# Fitting a nanobody to the surface of a ferredoxin

This site mixes small hydrophobic side chains, acidic residues and cysteine-bearing loops. A binder has to cover the greasy parts while compensating the polar groups for any water it displaces. The target is a ferredoxin from the Patescibacteria group, and the binder is a 118-residue nanobody. All structures and changes in binding described here come from computation, not experiment.

Target sequence: MAKSKVITGETVELKIEIDQETCIGCGTCSVIAPDSFELDKNFKSCLKSPIKDNKKTILEAAQSCAVDAIKVIDNRSGKQLWPES

Starting nanobody: QVQLVQSGGGLVQAGGSLRLSCAASVRISDLLHMGWYRQAPGKQRELVADIFNRGRLIYADSGKGRFTISRDNAKNTVYLQMNRLKPEDTAVYYCHARRYYGYGGSAWGQGTQVTVSS

This is the structural model for those sequences.
Amino acid sequence: MAKSKVITGETVELKIEIDQETCIGCGTCSVIAPDSFELDKNFKSCLKSPIKDNKKTILEAAQSCAVDAIKVIDNRSGKQLWPES
Amino acid sequence: QVQLVQSGGGLVQAGGSLRLSCAASVRISDLLHMGWYRQAPGKQRELVADIFNRGRLIYADSGKGRFTISRDNAKNTVYLQMNRLKPEDTAVYYCHARRYYGYGGSAWGQGTQVTVSS
């Protein structure tokens, strides 16, 4: 198996990381935040360019992930907002 | 650990209905969200429906208009009503629950087979 693929993207407020190896392809993130997330050709979560949903909506999308494949980090402080440690 | 016990699956003819139930070992009002996923052989587990504690309802397109998620806080139970079932709805259906805090916060039910014959 190749190395885990981590997709990254940023808004002004957030850094977003998606662990595609962990992602099960359920589609929940793209339903909740359709202007920010989509499924790629392998049915794995990835980020749209540009990312247009607001902070609250992006956090809800990450929180909805059943396998915690989506990490959200506050760009200003560097604190991980989700998953909470 | 949150434990989830599912019931209500089975064999049904196309056009029929089933209701799935998922009872939680904790108060469901204390959970961030609960939902239903399904997995057909050879396919990835996919969202069917999800309900957040604050009431937001999320439906995947595949069952939109035919499936309804609901909850009964007094019974600590979440339901999926599935109407006008099609053979392509055949899958193992899994209940999922997420707690508010991170590590160890997700739980899955044991799975319930739904088979829709043509």

Residues are numbered sequentially along each chain, without an antibody numbering scheme. Each mutant is built on and compared with the baseline, the most favorably predicted design up to that point.

## 1. His33Val

His33, in the nanobody's CDR1, hydrogen-bonds to the backbone of target Gln63 and rests against target Ser64. Versus the baseline, the valine mutant is predicted to be the weaker binder. It yields no reliable model of the complex. Valine's side chain cannot make the hydrogen bond, which may explain the loss.

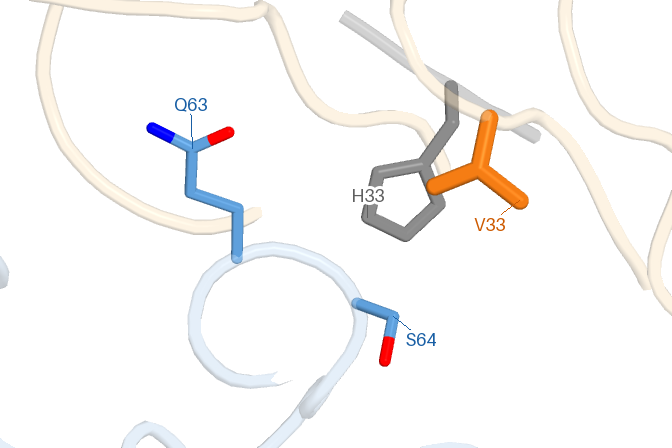
His33Val near target Gln63 and Ser64, with the old side chain in gray, the new one in orange and target residues in blue. Here and below, any dashes link polar atoms that lie close in one sampled model; the text goes by what most predictions agree on, which may be fewer bonds.

## 2. Tyr101Phe

Tyr101, in CDR3, only grazes target Glu84. The phenylalanine mutant is expected to bind on a par with the baseline. Its ring settles against that glutamate without apparent benefit, and the hydroxyl seems dispensable. Tyrosine stays.

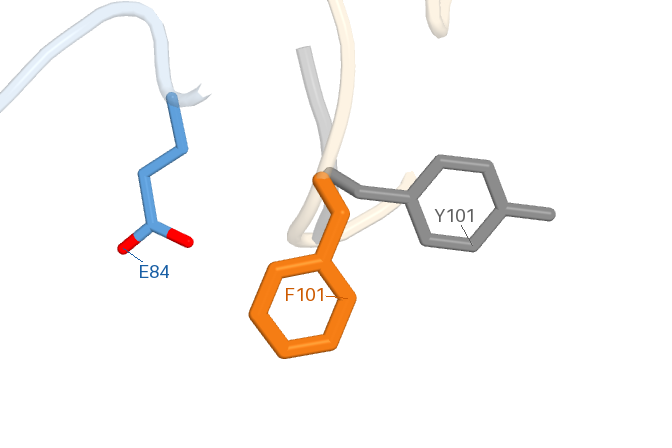
Tyr101Phe beside target Glu84.

## 3. Asp50Gln

Asp50, in CDR2, makes no persistent contact with the target. Substituting glutamine is predicted to be strongly affinity-enhancing, and this mutant becomes the baseline.

Gln50 lies against target Ser64 and hydrogen-bonds to its backbone. Elsewhere, binder Leu32 meets target Trp82, binder Gln44 meets target Phe43, and binder His96 bonds to the backbone of target Ala66. Glutamine is longer than aspartate and can donate hydrogen bonds, so it plausibly reaches a partner that aspartate cannot satisfy. Removing a negative charge near an acidic surface may also help.

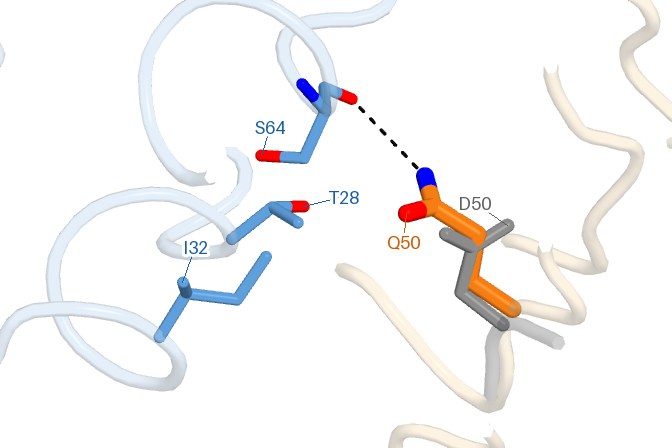
Asp50Gln with target Thr28, Ile32 and Ser64.

## 4. Arg56Trp

Arg56, in CDR2, forms a salt bridge with Glu60 on a target helix. With tryptophan here, binding is expected to fall far below the baseline. The indole leans on target Ile32 and the nanobody shifts, its Tyr37 and Gln44 leaving target Cys26 and Phe43 for Ile24. Hydrophobic contact seems a poor exchange for the charge pair.

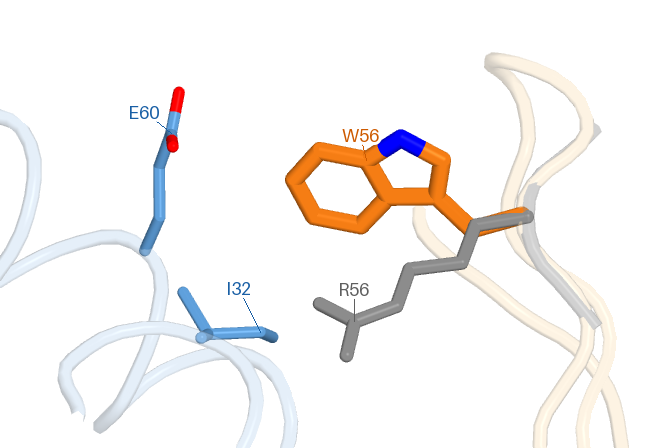
Arg56Trp near target Ile32 and Glu60, with the old binder superposed on the new pose.

## 5. Arg98Met

Arg98, in CDR3, makes a salt bridge with target Asp68 and lies against target Trp82. The methionine mutant is predicted to be a much weaker binder than the baseline. Its placement on the target is uncertain. Methionine offers a long, flexible chain without a charge, which suggests that the missing salt bridge is the problem.

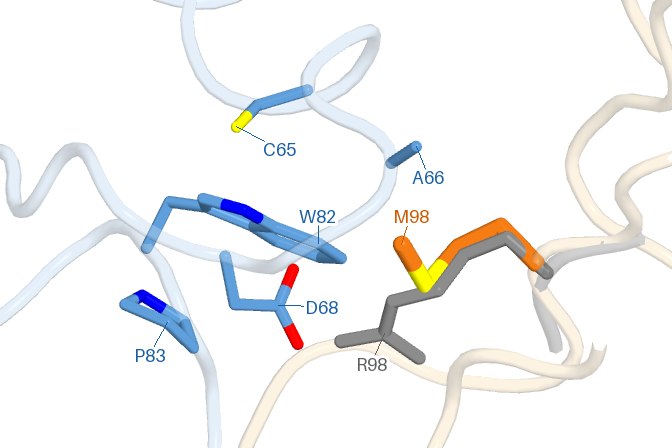
Arg98Met overlaid on the earlier design's pose, with target Cys65, Ala66, Asp68, Trp82 and Pro83.

## 6. Arg56Phe

Phenylalanine now replaces binder Arg56, the partner of target Glu60. This mutant is predicted to bind more weakly than the baseline. The ring only brushes target Ile32, the salt bridge is gone, and binder Leu47 loses its backbone hydrogen bond with target Cys26. New framework contacts with target Ile24 and Ala66 apparently do not compensate.

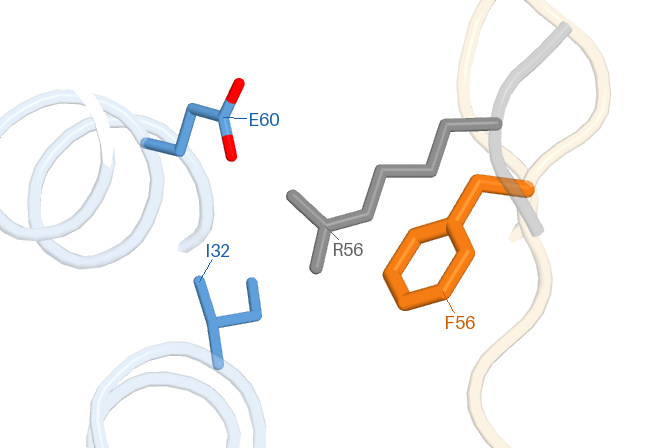
Arg56Phe with target Ile32 and Glu60.

## 7. Arg56Gly

This substitution removes the CDR2 side chain that reaches target Glu60. The prediction classes it as strongly affinity-reducing. Glycine makes no lasting contact, and the backbone bond between binder Leu47 and target Cys26 again disappears. Losing the charge pair is the likely cause, perhaps compounded by a more flexible loop.

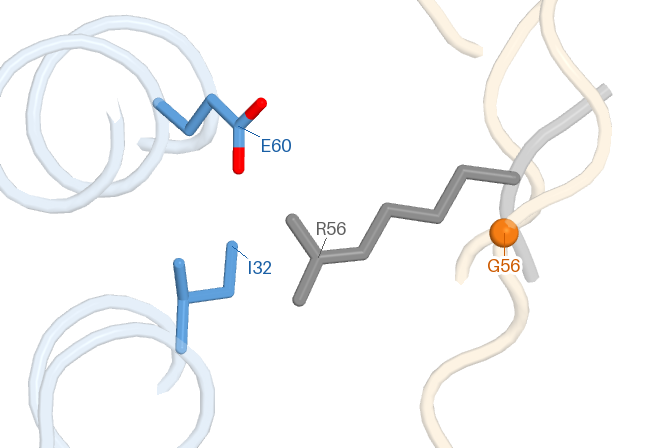
Arg56Gly with target Ile32 and Glu60.

## 8. Arg98Asn

Binder Arg98, which contacts target Asp68 and Trp82, becomes asparagine. Binding is expected to drop sharply relative to the baseline. As with methionine, no dependable pose emerges. A short, neutral amide presumably lacks both the reach and the charge to engage the aspartate as arginine does.

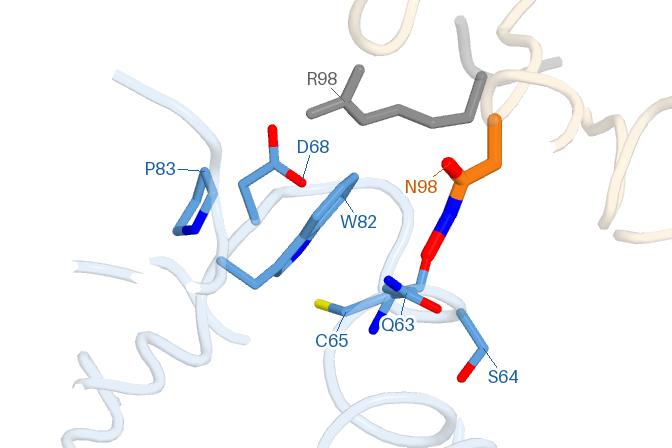
Arg98Asn among target Gln63, Ser64, Cys65, Asp68, Trp82 and Pro83.

## 9. Arg98Lys

Lysine replaces the same CDR3 arginine, still in contact with target Asp68 and Trp82. Versus the baseline, this mutant is computed to be the stronger binder, and it is carried forward.

Lys98 keeps the salt bridge but gives up the tryptophan contact, while binder His33 gains a hydrogen bond to the backbone of target Ser64. Taken with methionine and asparagine, this points to positive charge as the requirement. Lysine's smaller head group may let neighboring residues settle more comfortably.

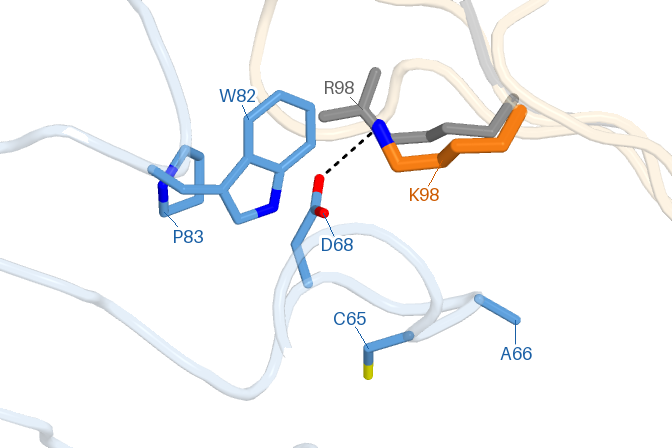
Arg98Lys with target Cys65, Ala66, Asp68, Trp82 and Pro83.

## 10. Ile58Phe

Ile58, in CDR2, covers the target's helical Val31 and Ile32. The phenylalanine mutant is expected to show weaker binding than the baseline. The ring keeps target Ile32 but trades Val31 for Glu60. Binder Leu47 picks up the valine, while binder Phe52 loses target Ile32 and binder Ser106 loses its bond to target Ala66. The larger side chain probably disturbs a close aliphatic fit.

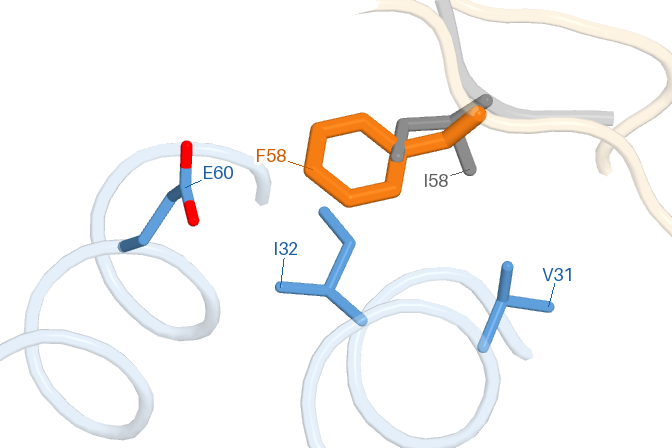
Ile58Phe beside target Val31, Ile32 and Glu60.

## 11. Tyr100Asn

Tyr100, in CDR3, makes only glancing contact with target Trp82. Substituting asparagine is predicted to be affinity-neutral, and the baseline stands. The new side chain is just as peripheral, and neighboring Tyr101 loses contact with target Glu84 at no evident cost. In this background, the ring at position 100 seems to contribute little.

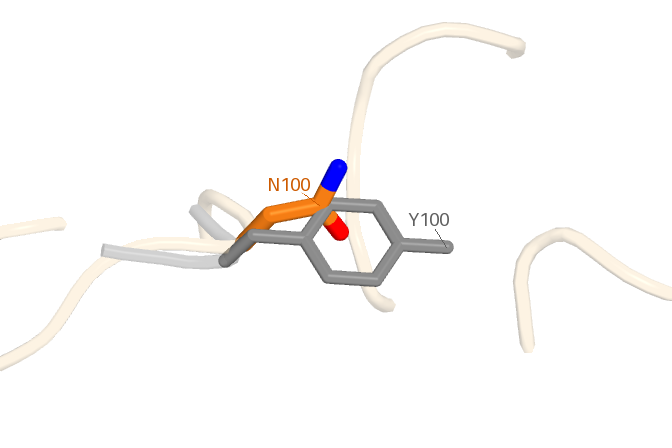
Tyr100Asn, with no target residue near enough to be drawn.

## 12. Tyr101Arg

In the present baseline, binder Tyr101 rests against target Glu84. Once arginine takes its place, binding is expected to increase, and the mutant becomes the baseline.

Arg101 lies against target Trp82 and Glu84, forming both a salt bridge and a backbone-to-backbone hydrogen bond with the glutamate. Further along CDR3, Tyr103 and the Gly104 backbone engage target Asp68, although CDR1 gives up a contact with target Gln63 and a bond to target Ser64. Since phenylalanine here makes no predicted difference, the gain plausibly comes from a positive charge securing the loop to the target's C-terminal tail.

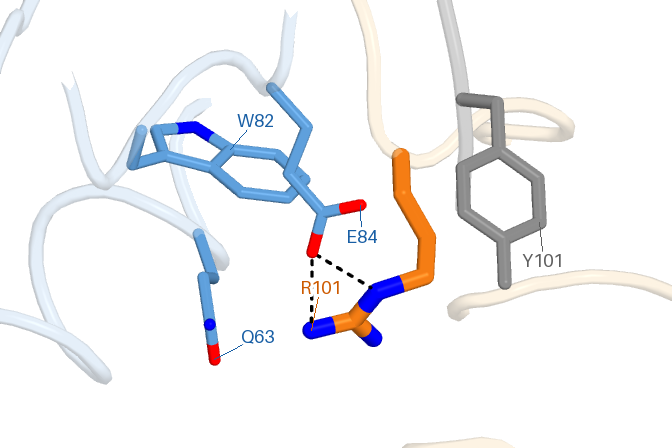
Tyr101Arg with target Gln63, Trp82 and Glu84.

## 13. Arg56Gly

Glycine again replaces the CDR2 arginine paired with target Glu60, now in a binder carrying Lys98 and Arg101. Against this baseline, the mutant is predicted to be by far the weaker binder. Position 56 loses touch with the target, and binder Arg101 loses its packing and backbone bond at the tail, though binder Gly102 gains a backbone bond to target Glu84. The altered CDR3 apparently cannot replace the CDR2 salt bridge.

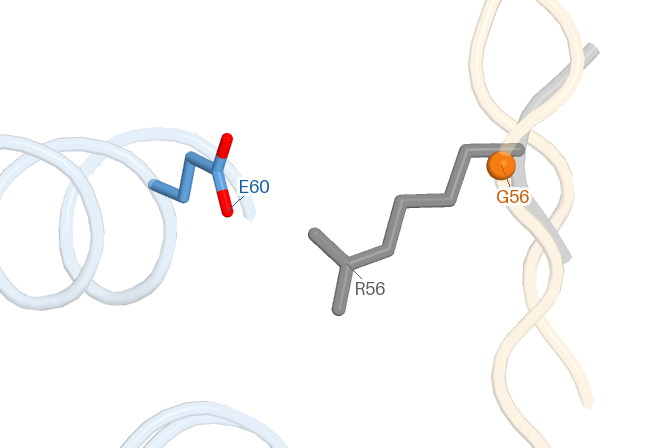
Arg56Gly opposite target Glu60.

## 14. Arg56Lys

Here binder Arg56 becomes lysine, keeping a positive charge opposite target Glu60. The mutant is expected to bind less tightly than the baseline. The salt bridge survives and no other contact changes, so the contacts do not explain the result. Arginine's broad guanidinium group may simply meet this carboxylate with better geometry.

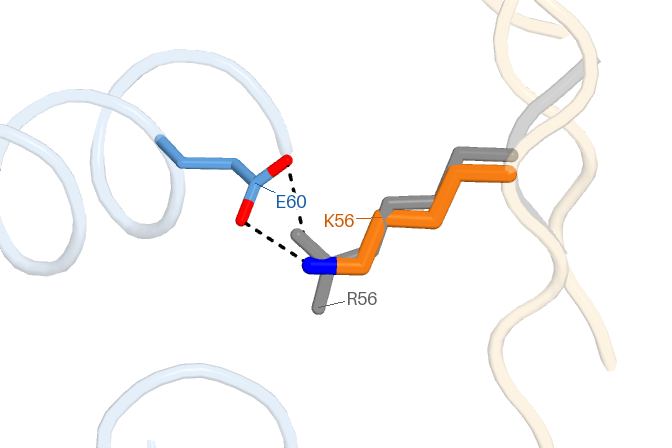
Arg56Lys opposite target Glu60.

## 15. Tyr100Asn

Binder Tyr100 still only skims target Trp82, but it now has Arg101 as its neighbor. In this background, asparagine is predicted to be affinity-reducing. Its own contact remains marginal, while binder Phe52 gains target Glu60 and binder Leu47 loses target Val31. These changes offer no clear explanation. Possibly the tyrosine supports the loop shape that the arginine uses.

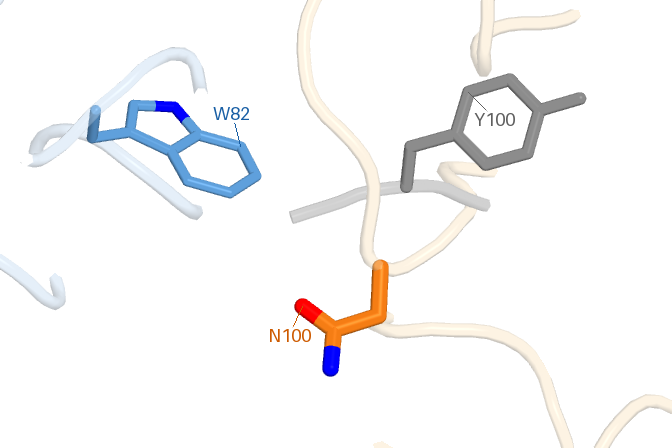
Tyr100Asn near target Trp82, with the old binder superposed on the new pose.

## 16. Gly102Asn

Gly102, in CDR3, lightly contacts target Asp68, Pro83 and Glu84. With asparagine here, binding is expected to decrease relative to the baseline. The new residue only grazes the aspartate. Binder Arg101 loses target Trp82, along with its salt bridge and backbone bond to target Glu84, while CDR1 regains its earlier contacts. Glycine probably permits a turn that positions the arginine.

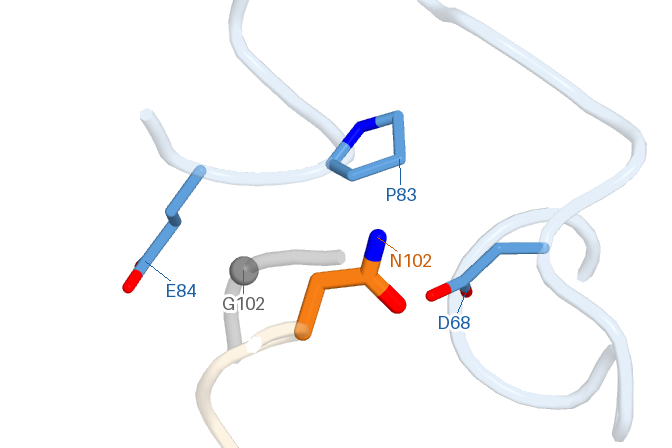
Gly102Asn with target Asp68, Pro83 and Glu84.

## 17. Tyr103Leu

Tyr103, in CDR3, lies across target Asp68 and Pro83. Versus the baseline, the leucine mutant is modelled as the weaker binder. Leucine finds no stable contact, binder Arg101 loses target Trp82 and its backbone bond to target Glu84, and binder Gln44 loses its bond to target Ile24. The flat ring likely braces the loop where a shorter, branched chain cannot.

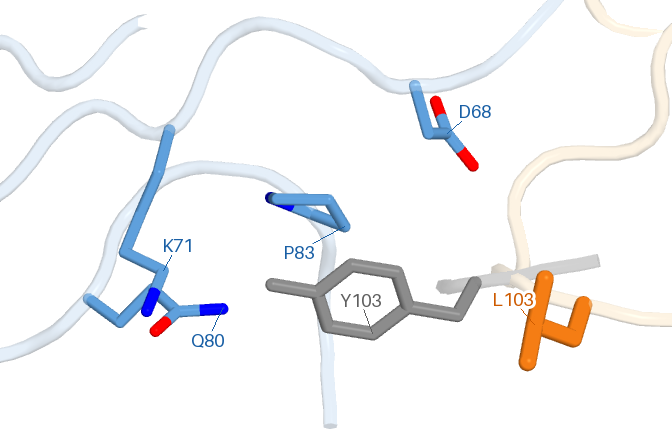
Tyr103Leu with target Asp68, Lys71, Gln80 and Pro83.

## 18. His96Val

His96, at the base of CDR3, sits against target Ala66 and hydrogen-bonds to its backbone. The valine mutant is predicted to bind far more weakly than the baseline. Valine scarcely reaches the alanine and cannot make that bond. Binder Gln44 and Arg101 also lose their bonds to the target backbone, although binder Tyr37 gains a hydrogen bond to target Thr28. The histidine may help hold the wider interface in register.

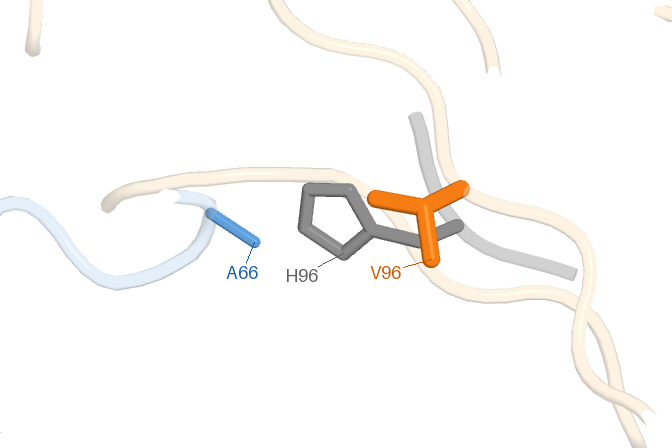
His96Val beside target Ala66.

## What this target wants from a binder

The best design overall is mutant 12, which carries Asp50Gln, Arg98Lys and Tyr101Arg. It is predicted to bind far better than the starting nanobody, and its interface is modelled with confidence.

Final nanobody: QVQLVQSGGGLVQAGGSLRLSCAASVRISDLLHMGWYRQAPGKQRELVAQIFNRGRLIYADSGKGRFTISRDNAKNTVYLQMNRLKPEDTAVYYCHAKRYRGYGGSAWGQGTQVTVSS

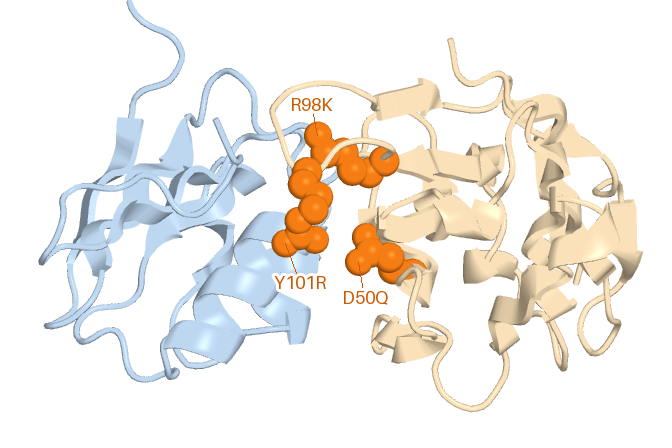
The final complex, with the target in pale blue, the binder in pale orange and the side chains that differ from the start as orange spheres.

The predictions favor positive charges facing the target's carboxylates: binder Arg56 at target Glu60, binder Lys98 at target Asp68, and binder Arg101 at target Glu84. The choice of cation matters, with arginine preferred at 56 and lysine at 98.

They also favor polar side chains that reach the target's backbone. The binder's His33, Gln50 and His96 bond to target Gln63, Ser64 and Ala66, respectively. Around these, the binder's aliphatic Ile58 suits target Val31 and Ile32, while in CDR3 Gly102, Tyr103 and perhaps Tyr100 appear to support Arg101. The framework residues Tyr37, Gln44, Leu47 and Trp108 extend the modelled interface, though no substitution tests them.

The predictions argue against neutral residues at binder positions 56 and 98, aspartate at 50, valine in place of either interface histidine, and phenylalanine at 58. Once Arg101 is present, they favor keeping the tyrosines and glycine around it, even those that hardly contact the target.